The target was an SCP2 domain-containing protein from Actinomycetota, and the sequence used may represent a single domain of it. Its binding site combined helices, strands and loops, with hydrophobic side chains lying among charged groups and exposed backbone.

Target sequence: MHIDDEAFFVGLADELNAHPEQFKVLGDADMVAALVMRKTDGDFAVRIAFEGLRVEAVAEIPAADAALADYYLDGPFTAWQAMFDDILANGSASGRLTINSLALLGTDIRLRGDDPMGVDKFSRFNQTLQEYLDGAARTAVAAS

The starting design was a 65-residue minibinder: SMREEFERVYEDAKREIERQSEETGISAIDVLRRYLNLLYNEFARLYGSDNGEEFIEFFKRKFLQ

Backbone model:
Amino acid sequence: MHIDDEAFFVGLADELNAHPEQFKVLGDADMVAALVMRKTDGDFAVRIAFEGLRVEAVAEIPAADAALADYYLDGPFTAWQAMFDDILANGSASGRLTINSLALLGTDIRLRGDDPMGVDKFSRFNQTLQEYLDGAARTAVAAS
Amino acid sequence: SMREEFERVYEDAKREIERQSEETGISAIDVLRRYLNLLYNEFARLYGSDNGEEFIEFFKRKFLQ
């Protein structure tokens, strides 16, 4: 599974959008998040727009454009891979590999953003982001 | 020990709170308020609610000195 691929994140959006009952529990979201995966052979970054009860857009972006999002989560590719490996193994991120633990309790992934109103959206919508990312467990099963 | 884990997580979280306060211009206390519930929830999920409550009390005591 190649997590440094726009199609992977489009698949996560399709998976979450196919389950509107999850959005009813999570509530409306209003955020544009970027994920930045730092690699020696070239960074990968993706922008994900949540609006209402949907993921409205997913696009690979230059890493330098991550700052245009409401917030971005910036860390080494290996940290991102560890979280997604955990999602595949356990059905959802667990232990210290949840996005909140990686961003708040660890040292590898950093929560960044230039607008305090934008960065605040992580604290408001982090559960929606984690549910989006956890979809990898379901997309991997469907593809095999 | 759990106390050593409290200290480690405190130092990492404090550094991040102060960094975000500097970048955004929001006071460190207001940044802390935004993340305190998340810190509690993650620590309680990892180590149980008693340890989560103890961690938050530890954090507040150290941060507000």
């Amino acid at each position: 599974m190649h997590i440094d691929d726009e199609a992977f994140f489009v698949g996560l959006a399709d998976e979450l959008n196919a389950h509107p009952e999850q959005f009813k529990v999570l509530g409306d979201a209003d955020m544009v998040a970027a994920l930045v995966m730092r690699k020696t052979d070239g960074d990968f970054a993706v922008r994900i727009a949540f609006e209402g009860l949907r993921v409205e857009a997913v696009a690979e972006i230059p890493a330098a454009d991550a700052a245009l999002a409401d917030y971005y989560l910036d860390g080494p590719f290996t940290a991102w891979q560890a979280m997604f490996d955990d999602i595949l193994a356990n059905g959802s991120a667990s232990g210290r590999l949840t996005i909140n633990s990686l961003a708040l309790l660890g040292t590898d992934i950093r929560l960044r953003g230039d607008d305090p109103m934008g960065v605040d959206k992580f604290s408001r919508f982090n559960q929606t982001l984690q549910e989006y990312l956890d979809g990898a467990a379901r997309t991997a099963v469907a593809a095999s | 020990s759990m106390r050593e884990e409290f200290e480690r997580v405190y130092e990492d979280a404090k550094r991040e709170i102060e960094r975000q306060s500097e970048e955004t211009g929001i006071s460190a206390i207001d940044v802390l308020r935004r993340y305190l519930n998340l810190l509690y929830n993650e620590f309680a999920r990892l180590y149980g609610s008693d340890n989560g409550e103890e961690f938050i009390e530890f954090f507040k005591r150290k941060f507000l000195q």

Two binder helices faced the site. On the first, Val9 rested against target Leu105, while Glu5 and Glu16 formed salt bridges with target Arg96 and Arg110, respectively. On the second, Tyr35 and Leu38 met target Leu104, and Arg34 paired with target Asp120. All mutations were in the binder, and every residue numbered above 65 belongs to the target.

The structures and changes in binding described here all came from computational prediction, with nothing measured at the bench.

## Trial 1: Positions 16 and 38

The pair p.Glu16Ile + p.Leu38Asn ranked worse than the starting design, which remained the running best. Glu16 had formed a salt bridge with target Arg110, and Leu38 had sat against target Leu104 and Ser123. The mutant could not be placed reliably, so its contacts were unknown. A hydrophobic group in a polar setting, or an amide in a greasy one, could have been responsible.

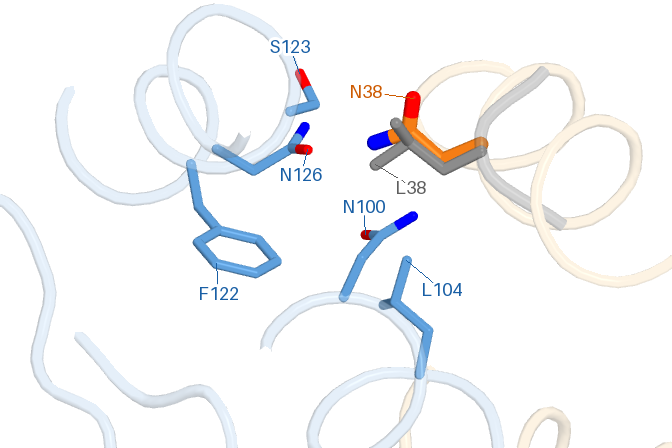
The binder's p.Leu38Asn mutation, with the old side chain in gray, the new one in orange and target residues including Leu104 and Ser123 in blue. Dashes in these pictures mark polar contacts in a single prediction; a bond that most other predictions lack is treated as absent in the text.

## Trial 2: Positions 9 and 45

With p.Val9Phe + p.Arg45Gln, the design underperformed the start in silico and was dropped. Val9 had touched target Leu105, while Arg45, on the second helix, had hydrogen-bonded to target Thr98 and the Gly95 backbone. No trustworthy arrangement of the new complex emerged, so crowding by phenylalanine and the shorter reach of glutamine were only possible explanations.

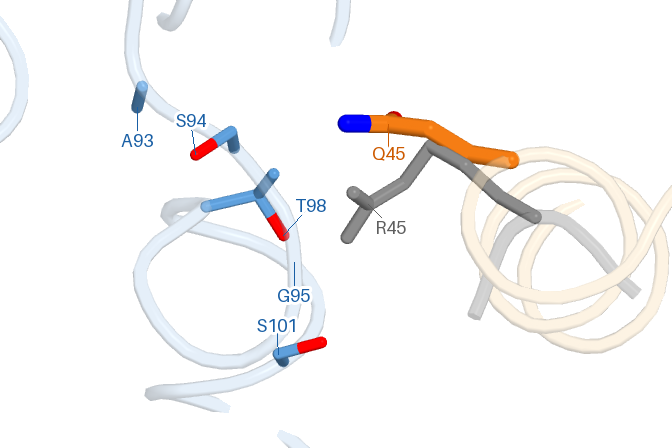
The p.Arg45Gln mutation beside target Gly95, Thr98 and Ser101.

## Trial 3: Positions 12 and 13

The combination p.Asp12Asn + p.Ala13Ser was predicted to bind far better than the start and became the running best. Both original residues, on the first helix, had only grazed the target. Asn12 now hydrogen-bonded to the backbone of target Leu105 and lay against Gly106 and Thr107, while Ser13 bonded to the backbone of target Leu104. Further away, binder Glu23 gained contacts with target Gly113 and Asp114, and Leu38 reached target Asn126.

Backbone carbonyls at the end of a helix often lack partners, and both asparagine and serine can donate hydrogen bonds to them. That plausibly explained the gain, though neither mutation was tested alone.

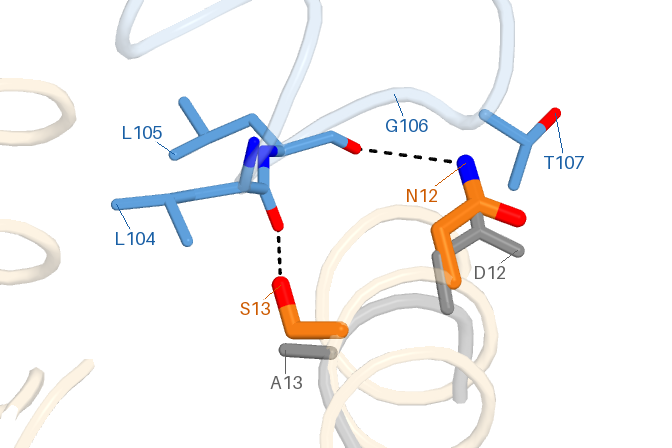
The p.Asp12Asn + p.Ala13Ser pair with target Leu104, Leu105, Gly106 and Thr107.

## Trial 4: Positions 35 and 47

Next, p.Tyr35Phe + p.Tyr47His came out ahead of the running best, and both second-helix mutations were carried forward. Phe35 kept the tyrosine's contacts with target Leu104, Leu111 and Ser123. His47 gave up a hydrogen bond to target Arg96 and found no lasting replacement. Removing a hydroxyl beside two leucines may have made the ring at 35 easier to bury, but the contacts alone did not explain the improvement.

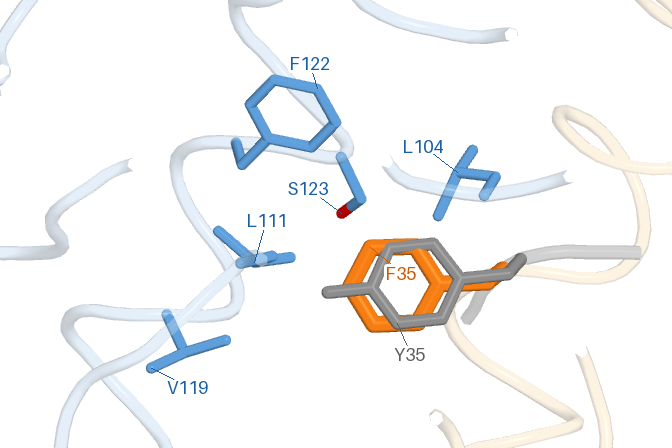
The p.Tyr35Phe mutation among target Leu104, Leu111 and Ser123.

## Trial 5: Positions 20 and 34

The variant p.Gln20Ala + p.Arg34Asn ranked about level with the running best and was not kept. On the first helix, Ala20 lost glutamine's contact with target Leu111. Arg34 had bonded to the backbone of target Pro116 and paired with Asp120, whereas Asn34 merely brushed Asp120 and Ser123. Binder Phe35 and Leu38 picked up new neighbors, which may have offset the losses.

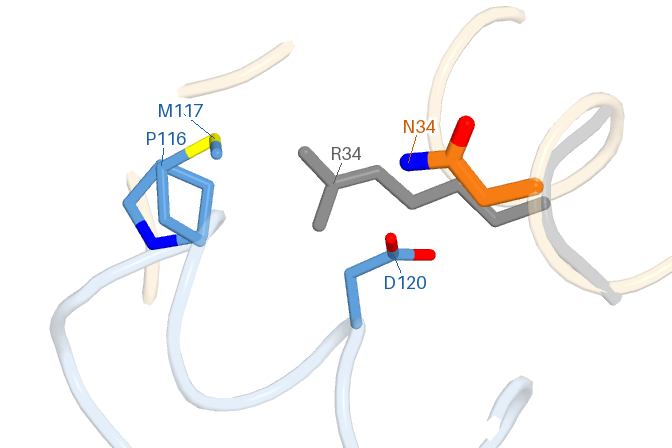
The p.Arg34Asn mutation near target Pro116, Met117 and Asp120.

## Trial 6: Position 39

On its own, p.Leu39Ile outperformed the running best in silico and was adopted. This second-helix side chain switched its contact from target Leu104 to Leu105. Isoleucine is the same size as leucine but branches closer to the backbone, so the benefit probably came from shape. Target Leu104 still had binder Phe35 and Leu38 as partners.

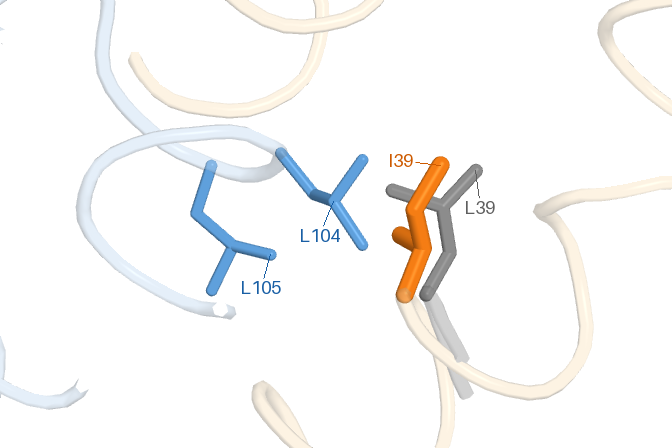
The p.Leu39Ile mutation beside target Leu104 and Leu105.

## Trial 7: Positions 9 and 38

Introducing p.Val9Thr + p.Leu38Ile left predicted binding about the same, and the running best stood. Thr9, similar in shape to valine, kept the contact with target Leu105 and added a hydrogen bond to Arg96. Ile38 stayed against target Leu104 and Ser123 while trading Asn126 for Asn100. A new hydrogen bond may bring little when it replaces bonds to water.

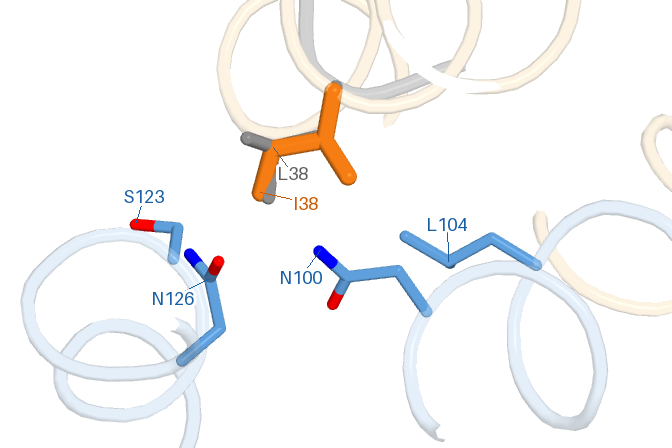
The p.Leu38Ile mutation with target Asn100, Leu104, Ser123 and Asn126.

## Trial 8: Positions 13 and 16

The pair p.Ser13Val + p.Glu16Tyr came out behind in the prediction and was discarded. Lacking a hydroxyl, Val13 lost serine's bond to the backbone of target Leu104. Tyr16 lay against target Leu104 and Leu111 but gave up the Arg110 salt bridge, and binder Arg19 lost its bond to the target Leu111 backbone. The added hydrophobic contact apparently did not repay these polar losses.

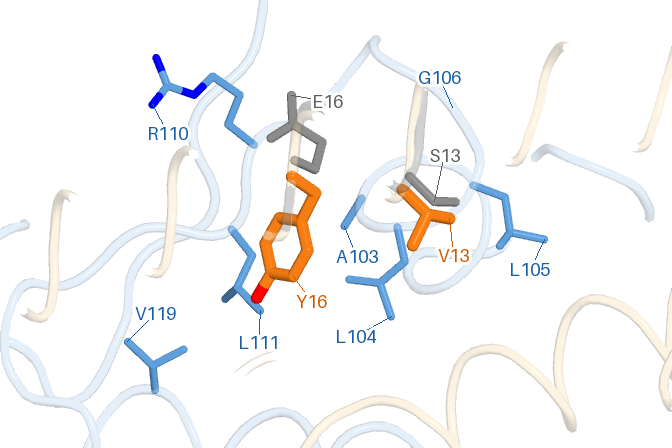
The p.Ser13Val + p.Glu16Tyr pair near target Leu104, Leu105, Arg110 and Leu111.

## Trial 9: Positions 38 and 46

A design carrying p.Leu38Ile + p.Leu46Ile roughly matched the running best in silico without replacing it. Ile38 again exchanged target Asn126 for Asn100. Late in the second helix, Ile46 met target Gly95 and Arg96 just as leucine had, although binder Arg45 lost a hydrogen bond to target Ser101. Both positions seemed tolerant of altered branching.

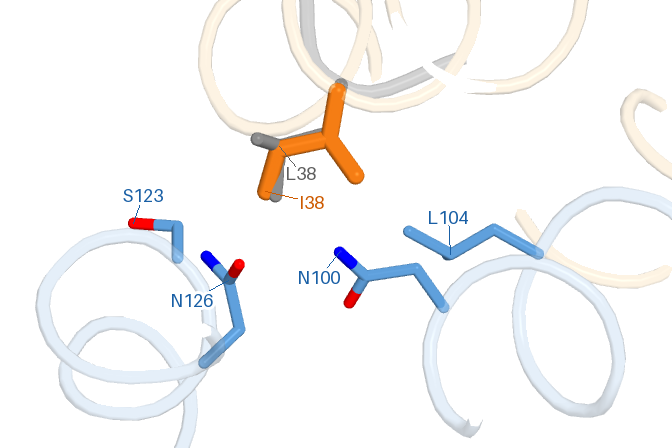
The p.Leu38Ile mutation among target Asn100, Leu104, Ser123 and Asn126.

## Trial 10: Positions 16 and 19

The ranking hardly moved with p.Glu16Asn + p.Arg19Glu, and neither was retained. Asn16 replaced the salt bridge to target Arg110 with hydrogen bonds to the backbone of Ala103, Leu104 and Gly106. One helical turn along, Arg19 had bonded to the target Leu111 backbone while sitting near the like charges of Arg110 and Arg112. Glu19 instead paired with Arg110. These exchanges appeared to balance out.

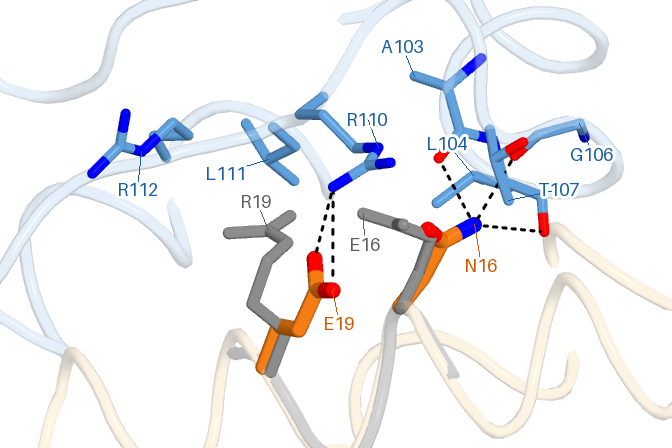
The p.Glu16Asn + p.Arg19Glu pair with target Ala103, Leu104, Gly106 and Arg110.

## Trial 11: Positions 19 and 38

Combining p.Arg19Glu + p.Leu38Ile gave a near tie in the prediction, leaving the running best in place. Glu19 again paired with target Arg110, and Ile38 again reached target Asn100. Binder Glu16 gained a bond to the target Leu111 backbone but lost close packing with Thr107 and Arg110. Such rearrangement may have absorbed any benefit from relieving charge repulsion.

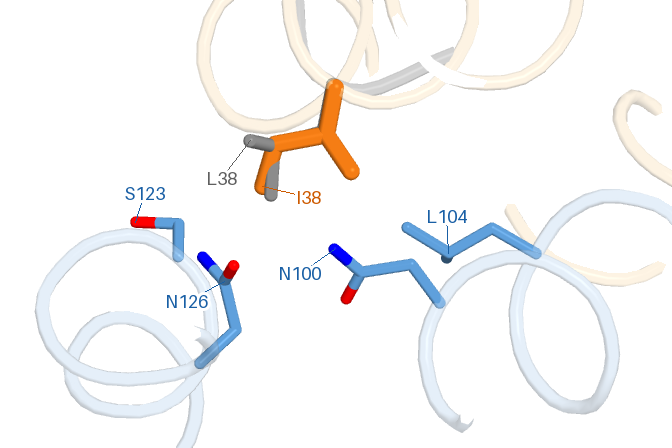
Target Asn100, Leu104, Ser123 and Asn126 around the p.Leu38Ile mutation.

## Trial 12: Position 16

Tested alone, p.Glu16Asn was predicted to bind about as well as the running best and was not adopted. Asparagine again bonded to the backbone of target Ala103, Leu104 and Gly106, while binder Arg19 lost its bond to target Leu111. The salt bridge from position 16 thus looked replaceable, at least when other polar contacts took over.

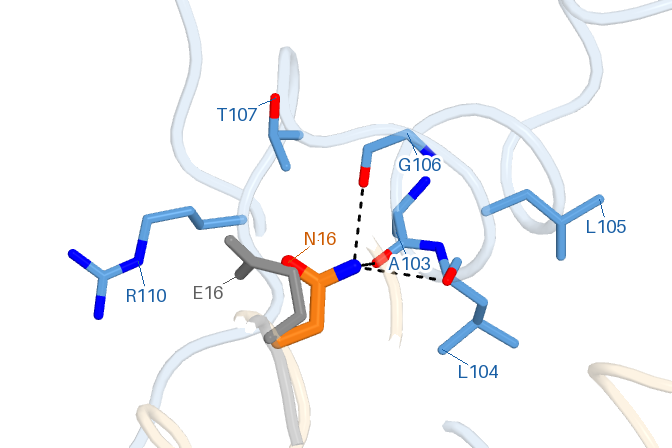
The p.Glu16Asn mutation beside target Ala103, Leu104, Gly106 and Arg110.

## Trial 13: Position 24

The single mutation p.Thr24Asn ranked worse and was set aside. At the end of the first helix, Thr24 had nestled against target Pro116 and Val119. Asn24 instead hydrogen-bonded to the backbone of target Gly113, while binder Glu23 lost its own bond there and its packing with Arg112 and Gly113. Asparagine seemed to sacrifice threonine's nonpolar contacts merely to take over a neighbor's partner.

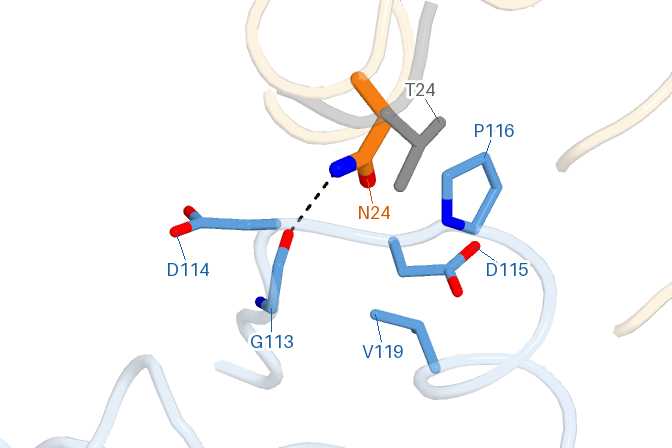
The p.Thr24Asn mutation near target Gly113, Pro116 and Val119.

## Trial 14: Position 38

By itself, p.Leu38Ile came out about even in the prediction, so leucine stayed. Isoleucine preserved the contacts with target Leu104 and Ser123 and swapped Asn126 for Asn100. As the earlier pairings had suggested, either hydrophobic side chain appeared to serve here.

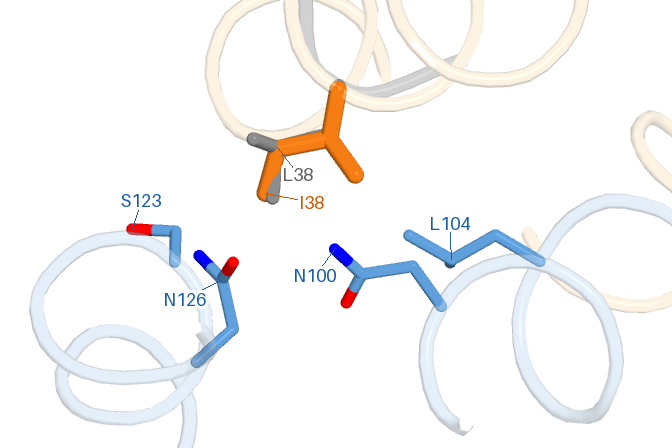
A close view of p.Leu38Ile and target Asn100, Leu104, Ser123 and Asn126.

## Trial 15: Positions 19 and 34

With p.Arg19Glu + p.Arg34Tyr, the design ranked on a par with the running best and was not carried forward. Glu19 once more paired with target Arg110. Tyr34 lost the salt bridge to target Asp120 but still lay against Pro116 and Asp120 and bonded to the Pro116 backbone. A positive charge at 34 again seemed dispensable.

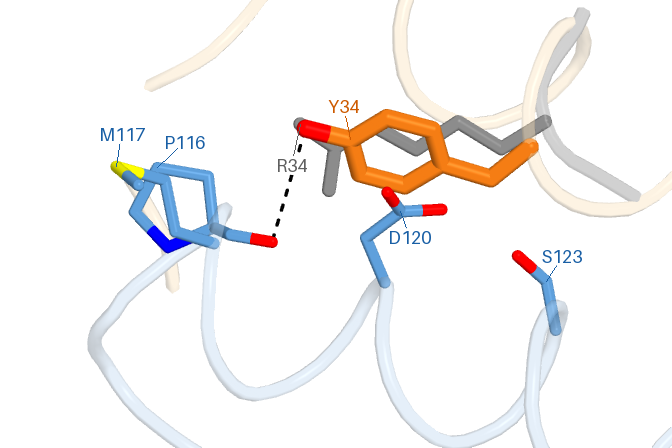
The p.Arg34Tyr mutation with target Pro116, Met117, Asp120 and Ser123.

## Trial 16: Positions 5 and 39

The pair p.Glu5Gln + p.Ile39Met was predicted to bind far worse and was rejected. Gln5 reduced the salt bridge with target Arg96 to a hydrogen bond, while Met39 still touched target Leu105. These modest contact changes did not readily explain so large a drop. Lost charge attraction or a poorer fit by flexible methionine could have contributed, but their effects were not separated.

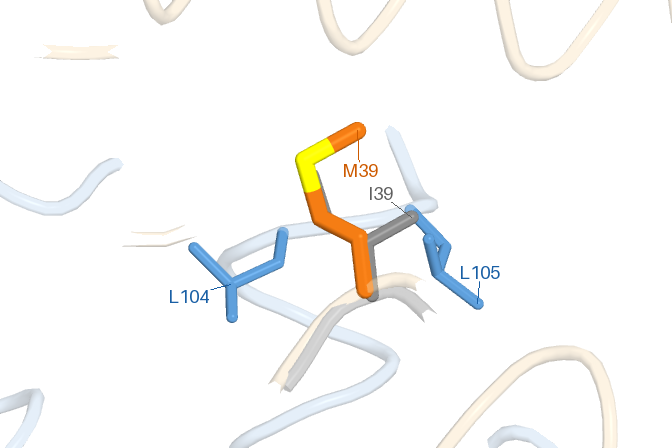
The p.Ile39Met mutation next to target Leu104 and Leu105.

## Trial 17: Positions 13 and 26

The variant p.Ser13Leu + p.Ile26Asn fell far behind in the prediction, and the running best was unchanged. Leu13 only skimmed target Leu104, losing serine's backbone hydrogen bond. In the binder's loop, Asn26 kept isoleucine's contact with target Pro116, but offered a polar amide to a nonpolar ring. Either change could have hurt, although the result echoed the earlier hydrophobic replacement of Ser13.

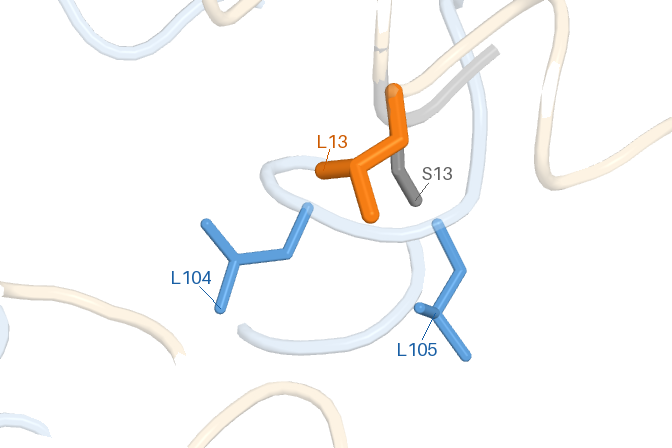
The p.Ser13Leu mutation beside target Leu104 and Leu105.

## The resulting design

The overall best came from trial 6 and carried p.Asp12Asn + p.Ala13Ser + p.Tyr35Phe + p.Leu39Ile + p.Tyr47His. It ranked far better than the start, and its interface was predicted with confidence.

Final sequence: SMREEFERVYENSKREIERQSEETGISAIDVLRRFLNLIYNEFARLHGSDNGEEFIEFFKRKFLQ

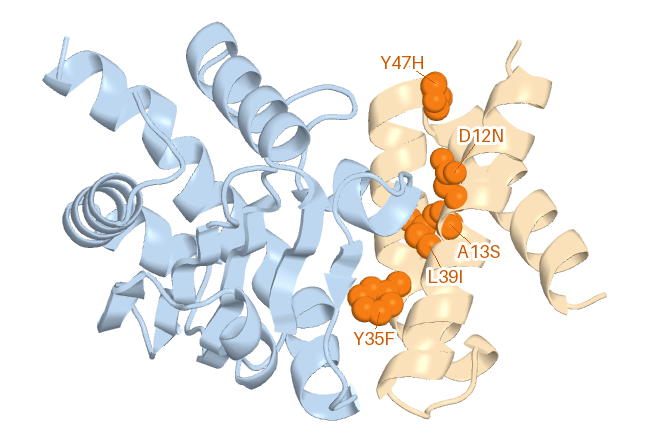
The whole final complex, with the target in pale blue, the binder in pale orange and side chains that differ from the start as orange spheres.

## What this target wanted

The predictions favored a binder that engaged both the side chains and the backbone of target Leu104 and Leu105. Hydrophobic residues covered the side chains: phenylalanine at binder position 35, leucine or isoleucine at 38, and isoleucine at 39, the only gain traced to a single mutation. Compact hydrogen-bond donors, Asn12 and Ser13, addressed the backbone.

Around this center, the favored design kept Thr24 and Ile26 against target Pro116, Glu5 opposite target Arg96, and Glu42 and Arg45 bonded to target Thr98 and Ser101. Binder position 16 accepted glutamate or asparagine, and 19 and 34 tolerated changes of charge.

The clearest thing to avoid was asparagine at binder position 24. On the less certain evidence of paired mutations, the predictions also disfavored hydrophobic or aromatic replacements at 13 and 16, asparagine at 26 or 38, a bulky ring at 9, methionine at 39, and removal of the charge at 5 or 45.